Researcher: The site on this DUF551 domain-containing protein mixes exposed aromatic and aliphatic side chains with aspartates, serines and open backbone. How does a minibinder cover the greasy parts without burying polar groups unpaired?

Target: MDWIKCSERLPEIRDDSVIVYFSNGSMDMVHIEDCFRDIGAGVDENGNQLWTKWYLSIGITHWQPLPEPPTEE

Starting design: MRYSLEALRNIIKFARRFSGVDLEPMKEFLREVGERDGKLAREMAREAVEVLERASSMSRREWIERLERILEKYERLAAQ

Backbone model:
């Protein structure tokens, strides 16, 4: 299973979860809307609202879909 | 000051939820928003970044608690 670079493609915003890779080498399961939403970053000198993507501020660099659930006999 | 308070709240929320968060982009975000959100916001950002810079010398619970105390302090100062 290959990692998807956030710089190339983000997960579709929906009520679901993915596996993420943090720039410090950790990985975790996250809810997409929690980590890939826009967040306010203040205003510029003209009063325009500035935005950033939250995943950048917590160091997520890659993601992949959840694996399929296990199968038992 | 509002954006800086929200930034710190989100940092605490995600640090509590995920052990793998990268502190360097968090510090950069706090500095960036603090520069745009007034003098009080710059002071809060400096205090919070100092905690994050020392995070490797304390437990995760401890540096999160210090950030929570900073948030409470500046929420009170911003309300005056």
């Amino acid at each position: 299973m290959d990692w998807i670079k956030c710089s190339e493609r983000l997960p579709e915003i929906r009520d679901d979860s993915v596996i993420v890779y943090f720039s410090n080498g950790s990985m975790d399961m996250v809810h997409i809307e929690d980590c890939f939403r826009d967040i306010g970053a203040g205003v510029d000198e003209n009063g325009n609202q500035l935005w950033t993507k939250w995943y950048l501020s917590i160091g997520i660099t890659h993601w992949q879909p959840l694996p399929e659930p296990p199968t038992e006999e | 000051m509002r954006y800086s308070l929200e930034a710190l709240r989100n940092i605490i929320k995600f640090a509590r939820r995920f052990s793998g968060v990268d502190l360097e982009p968090m510090k950069e975000f706090l500095r960036e928003v603090g520069e745009r959100d007034g003098k009080l916001a710059r002071e809060m950002a400096r205090e919070a970044v100092e905690v994050l810079e020392r995070a490797s010398s304390m437990s995760r619970r401890e540096w999160i608690e210090r950030l929570e105390r900073i948030l409470e302090k500046y929420e009170r100062l911003a309300a005056q």

Modeller: Here it uses two helices and a connecting loop, with Phe14 and Phe29 flanking target Trp54. All structures and binding effects are computational estimates, untested by experiment. Mutations are always in the binder, and each mutant is compared with the template, the best design so far.

Researcher: What happens with Asn10 to Gln and Ile11 to Arg, in the first helix?

Modeller: Predicted affinity decreases. Asn10 hydrogen-bonds to target Arg37 and rests against Ile39 and Trp54, which Ile11 grazes. The mutant has no reliable pose, leaving the cause uncertain.

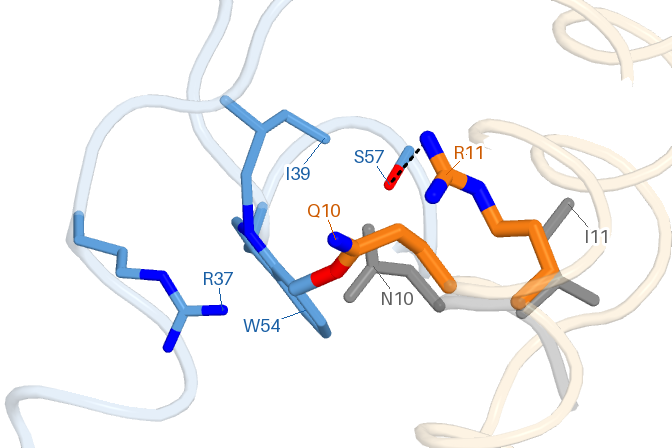
Asn10 to Gln and Ile11 to Arg near target Arg37 and Trp54, with old side chains gray, new ones orange and target residues blue. These views use one predicted model apiece and draw its polar contacts as dashes; a bond that most other predictions lack is treated as absent in the text.

Researcher: And Tyr3 to Lys with Ile11 to Leu?

Modeller: The modelled interaction gets weaker. Tyr3, early in the first helix, covers target Gly40, Gly42 and Val43 and hydrogen-bonds to Gln49. The mutant's placement is too uncertain to show what replaces those contacts.

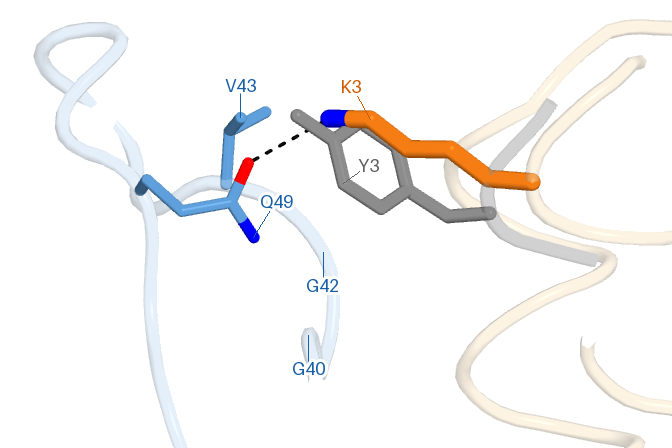
Tyr3 to Lys beside target Gly40, Gly42, Val43 and Gln49.

Researcher: What about Asn10 to Tyr and Val33 to Tyr?

Modeller: They are predicted to be damaging. Val33, in the second helix, sits against target Ala41. A ring might crowd that spot, but no dependable structure confirms it.

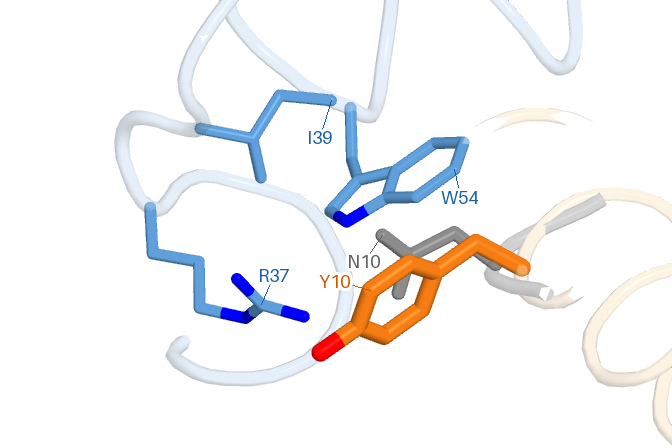
Asn10 to Tyr near target Arg37, Ile39 and Trp54.

Researcher: Phe18 to Ala with Pro25 to Leu?

Modeller: The predicted effect is negative. Phe18, in the loop, lies against target Phe22, Asp28 and Val30, while Pro25, in the second helix, meets Ser57. Alanine offers much less covering surface, a plausible cost, though the binding mode is unresolved.

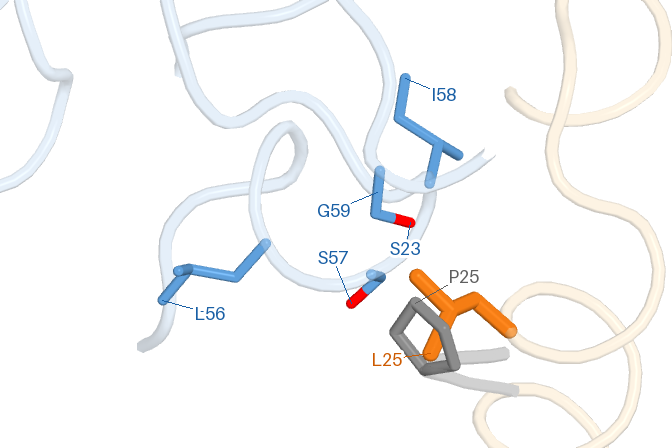
Pro25 to Leu near target Ser57, Ile58 and Gly59.

Researcher: How do Tyr3 to Ala and Asn10 to Arg fare?

Modeller: They are predicted to be tolerated, with little change, and the template stays. Ala3 only brushes the target glycines. Arg10 still touches target Ile39 and Trp54 but brings a positive charge near Arg37. Binder Arg36 gains a hydrogen bond to the target's Ala41 backbone and contact with Gly42, which may compensate.

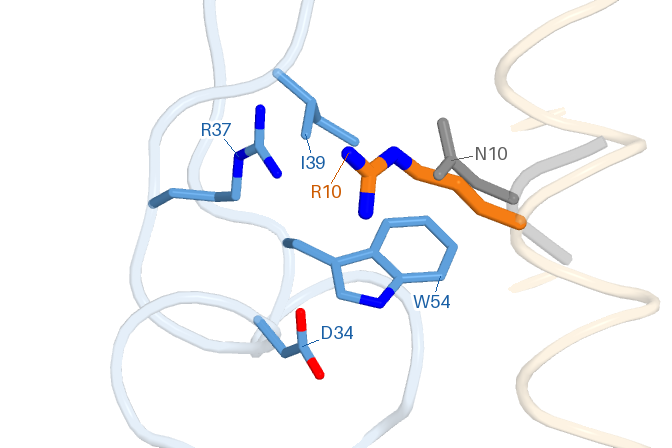
Asn10 to Arg among target Asp34, Arg37, Ile39 and Trp54.

Researcher: Take Phe29 to Tyr and Arg36 to Val, in the second helix.

Modeller: Predicted affinity decreases. Phe29 nestles among target Ile39, Ala41, Thr52, Trp54 and Ser57, and Arg36 leans on Leu50. A hydroxyl could be awkward in that pocket, but the mutant cannot be placed with confidence.

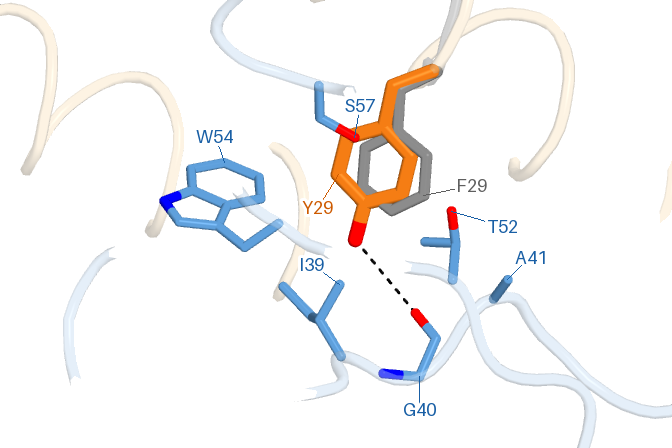
Phe29 to Tyr among target Ile39, Thr52, Trp54 and Ser57.

Researcher: And Gly20 to Ser with Arg36 to Ile?

Modeller: This pair is predicted to be damaging. The loop's Gly20 hydrogen-bonds through its backbone to target Asn24, and isoleucine lacks the reach of Arg36. Without a trustworthy pose, neither mutation can be singled out.

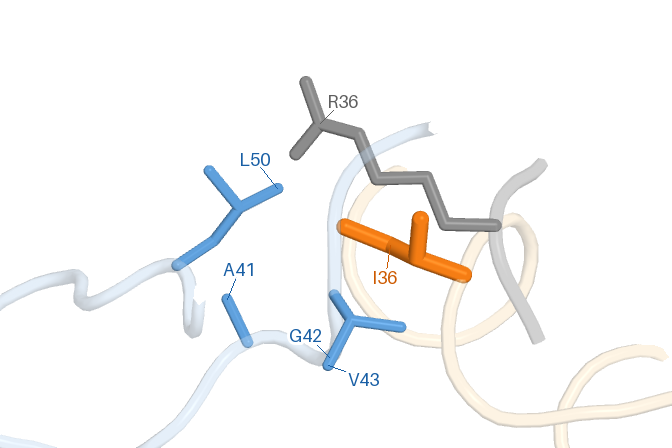
Arg36 to Ile near target Ala41 and Leu50.

Researcher: What of Tyr3 to Met and Ser19 to Asp?

Modeller: The modelled interaction gets weaker. Methionine removes the ring covering the target glycines, while Ser19, in the loop, has no lasting target contact to lose. The mutant's position is uncertain, and the contacts leave the decline unexplained.

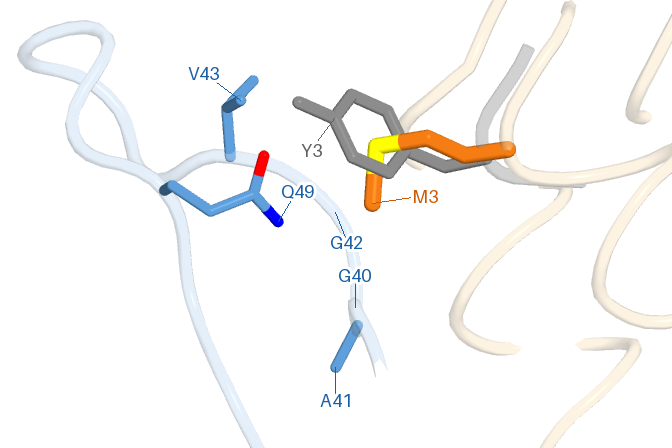
Tyr3 to Met beside target Gly40, Gly42, Val43 and Gln49.

Researcher: In the loop, what do Val21 to Gly and Asp22 to Pro do?

Modeller: Predicted affinity increases greatly, and this mutant becomes the template. Val21 only skims the target, whereas the Gly21 backbone hydrogen-bonds to target Asn24 and Ser26. Pro22 gives up the aspartate's hydrogen bonds to target Ser23 and Ile58 but settles against Phe22, Asn24 and Gly59. Binder Phe14 trades target Asp34, Cys35 and Trp54 for Phe22. Glycine permits unusual backbone angles and proline restricts them, so together they may shape a better-fitting turn.

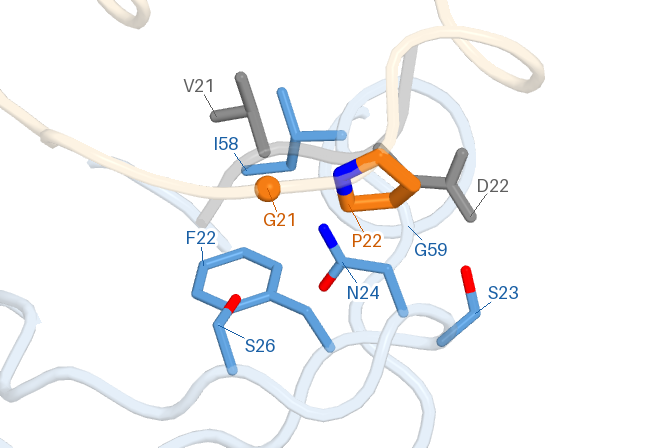
Val21 to Gly and Asp22 to Pro near target Phe22, Asn24, Ser26 and Gly59.

Researcher: From there, Phe14 to Leu and Phe29 to Val?

Modeller: The predicted effect is strongly negative. Phe14 now rests on target Phe22 and Ile58, and Phe29 adjoins Trp54. Smaller side chains probably leave these surfaces underfilled, although no credible pose emerges.

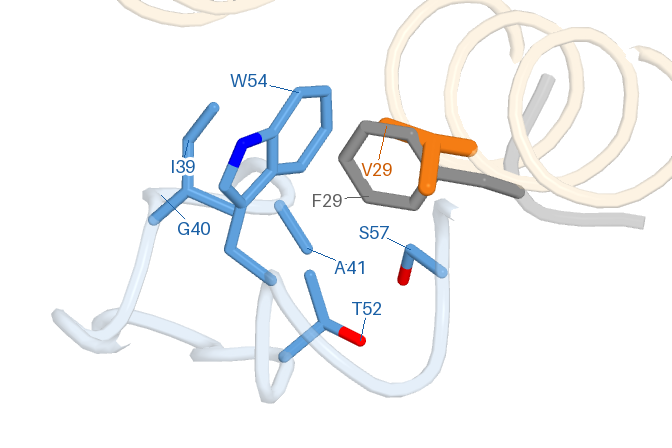
Phe29 to Val near target Ile39, Thr52, Trp54 and Ser57.

Researcher: How about Asn10 to Ser and Phe18 to Tyr?

Modeller: The modelled interaction gets much stronger, making this the new template. Ser10 keeps the hydrogen bond to target Arg37 and contact with Trp54, but leaves Ile39. Tyr18 leaves target Asp28, stays on Val30 and adds hydrogen bonds to Asp34 and the His31 backbone. Binder Phe14 regains target Cys35, while Tyr3 loses its bond to Gln49. The well-paired hydroxyl of Tyr18 is a likely contributor, though the serine's share is unknown.

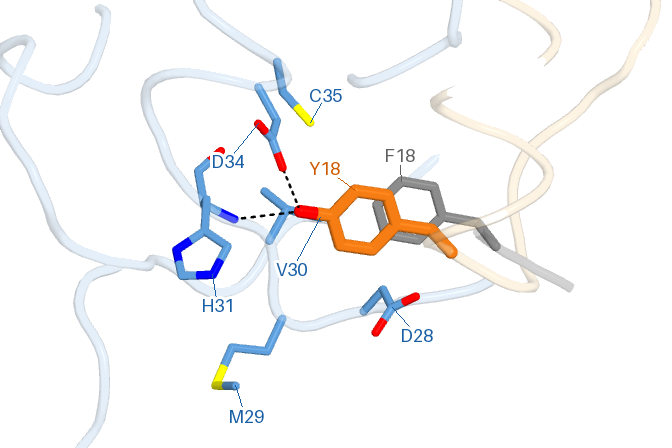
Phe18 to Tyr beside target Val30, His31 and Asp34.

Researcher: Then Ile11 to Asn with Tyr18 to His?

Modeller: Predicted affinity decreases sharply. Asn11 touches target Trp54 as isoleucine does, but with a polar group. His18 keeps target Val30 and hydrogen-bonds to Asp28 instead of His31 and Asp34, perhaps being too short to reach them.

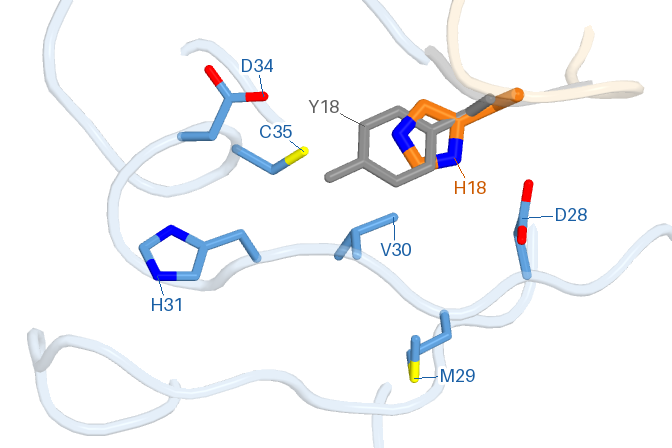
Tyr18 to His near target Asp28, Val30, His31 and Asp34.

Researcher: What follows from Phe29 to Gly and Arg36 to Lys?

Modeller: They are predicted to be highly damaging. Gly29 vacates the pocket by target Trp54, scarcely reaching Ser57, and glycine also tends to destabilize helices. Lys36 keeps target Leu50 but loses the hydrogen bond Arg36 makes to the Ala41 backbone in this template. Binder Gly21 loses its bonds too, suggesting the disturbance spreads.

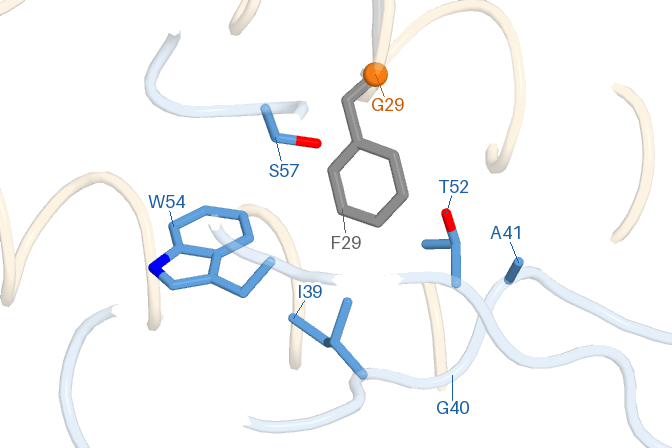
Phe29 to Gly near target Ile39, Thr52, Trp54 and Ser57.

Researcher: Suppose Pro22 goes to Gln and Pro25 to Gln.

Modeller: The modelled interaction gets weaker. Gln22 hydrogen-bonds to target Ser23 and the Ile58 backbone but leaves Phe22, and Gln25 keeps target Gly59 but leaves Ser57. Binder Ser19 and Gly20 also gain bonds to target Asp28. Lost ring packing and rigidity may outweigh these polar contacts, which must compete with water.

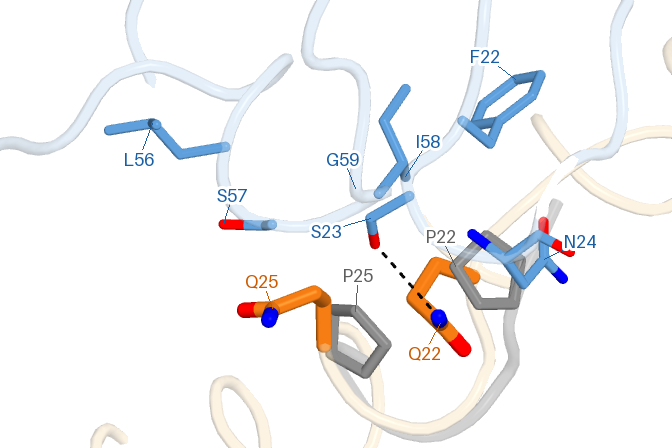
Pro22 to Gln and Pro25 to Gln near target Phe22, Ser23, Ser57 and Gly59.

Researcher: And Tyr18 to Phe with Gly21 to Leu?

Modeller: The predicted effect is negative, by a wide margin. Phe18 lies on target Asp28 and Val30, with no hydroxyl for His31 or Asp34. Leu21 exchanges backbone bonds to target Asn24 and Ser26 for contact with Phe22, which binder Phe14 leaves. Extra greasy contact apparently does not repay the lost polar anchoring.

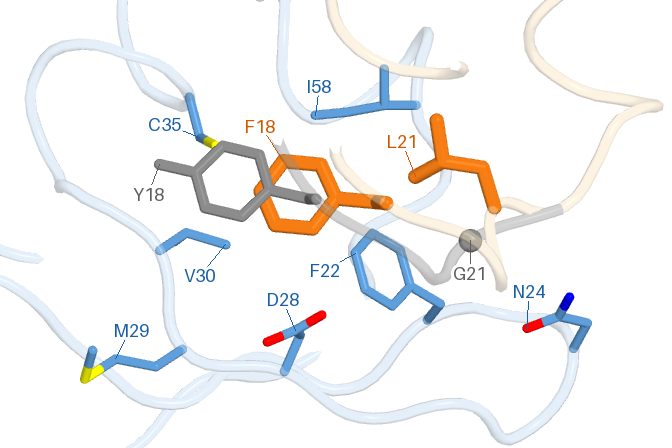
Tyr18 to Phe and Gly21 to Leu near target Phe22, Asn24, Asp28 and Val30.

Researcher: What about Arg17 to Glu and Tyr18 to Arg?

Modeller: Predicted affinity decreases steeply. Arg17, in the first helix, forms a salt bridge with target Asp34, whereas Glu17 carries the same charge as that aspartate and makes no lasting contact. Arg18 pairs with target Asp28 and touches Phe22, abandoning the tyrosine's partners. Leaving Asp34 without either binder partner may be the cost.

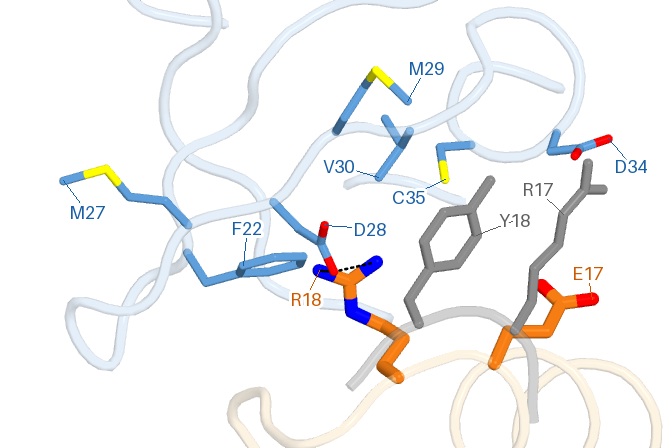
Arg17 to Glu and Tyr18 to Arg near target Phe22, Asp28 and Asp34.

Researcher: How do Gly21 to Gln and Met26 to Asn compare?

Modeller: They are predicted to be tolerated, about level with the template, which stays. Gln21 rests on target Phe22, and binder Gly20 takes over the backbone bonds to target Asn24 and Ser26. Asn26, in the second helix, keeps the methionine's backbone bond to target Ser57 and adds a side-chain bond to that backbone. The loop's bonds may matter more than which residue supplies them.

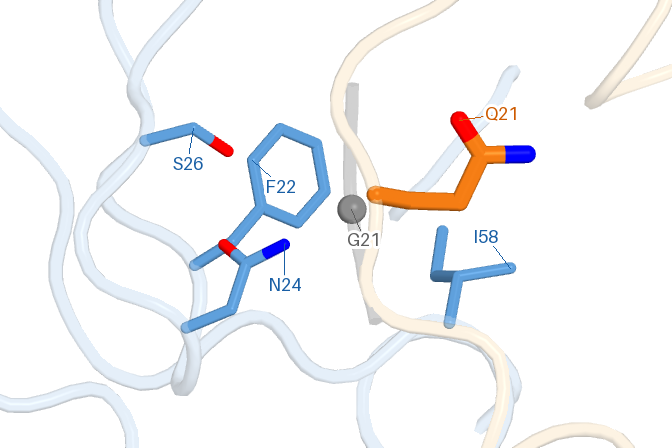
Gly21 to Gln near target Phe22, Asn24 and Ser26.

Researcher: And Ser10 to Pro with Phe29 to His?

Modeller: The modelled interaction gets far weaker. Pro10 touches target Ile39 and Trp54 but loses the bond to Arg37, and may distort its helix. His29 stays by target Trp54 and hydrogen-bonds to Ser57, yet leaves Ile39 and Thr52, suggesting that a smaller, polar ring fills the pocket poorly.

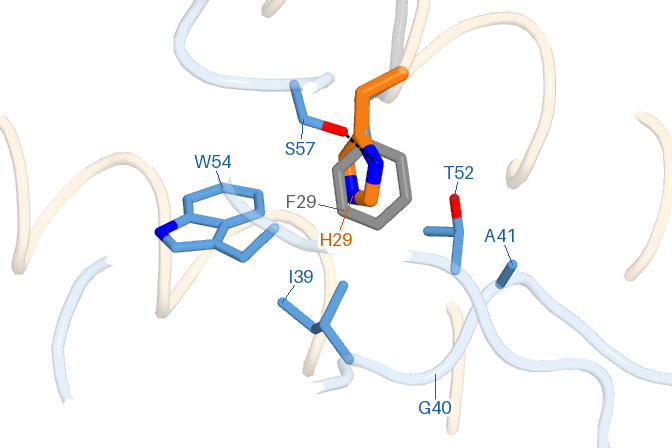
Phe29 to His among target Ile39, Thr52, Trp54 and Ser57.

Researcher: What happens with Pro25 to Leu and Phe29 to Glu?

Modeller: They are predicted to be severely damaging. Leu25 only grazes target Ser57 and Gly59, where proline sits snugly. Glu29 hydrogen-bonds to target Thr52 and Ser57 but loses Ile39 and Trp54. Those bonds probably cannot offset removing a ring and partly burying a charge.

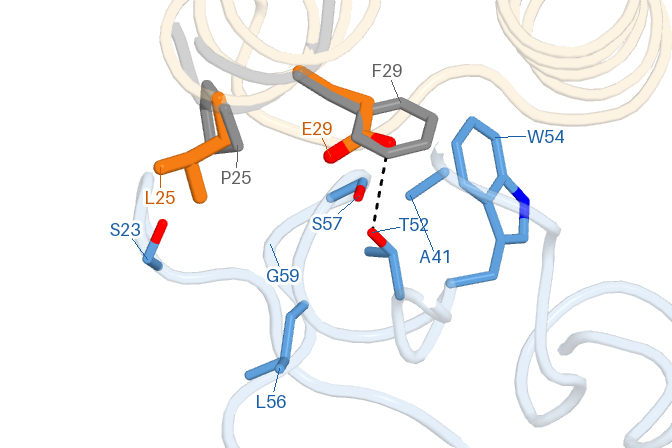
Pro25 to Leu and Phe29 to Glu near target Thr52, Trp54, Ser57 and Gly59.

Researcher: Which design comes out best overall?

Modeller: The one carrying Asn10 to Ser, Phe18 to Tyr, Val21 to Gly and Asp22 to Pro. Its predicted binding is far stronger than the starting design's, with a confidently modelled interface.

Final design: MRYSLEALRSIIKFARRYSGGPLEPMKEFLREVGERDGKLAREMAREAVEVLERASSMSRREWIERLERILEKYERLAAQ

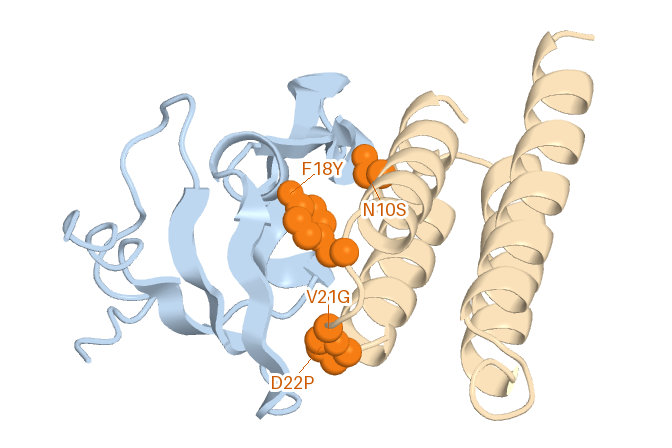
The final complex, with the target pale blue, the binder pale orange and side chains differing from the start as orange spheres.

Researcher: So what does this target want from a binder?

Modeller: The predictions favor phenylalanine at binder position 29, against target Ile39 and Trp54, and at 14, against target Phe22, Cys35 and Ile58. They favor Tyr18, covering target Val30 while bonding to His31 and Asp34, with Arg17 also pairing with that aspartate. The loop does best with a backbone that meets target Asn24 and Ser26, followed by compact prolines at binder positions 22 and 25. Ser10 supplies a small polar partner for target Arg37, and Arg36 reaches the target's Ala41 backbone. Binder positions 3, 21 and 26 allow some substitutions.

Because the mutations come in pairs, each preference is an inference. On that basis, the predictions argue against shrinking or adding polarity to Phe29, replacing Tyr18, placing an acid opposite target Asp34, or trading close ring packing for extra hydrogen bonds.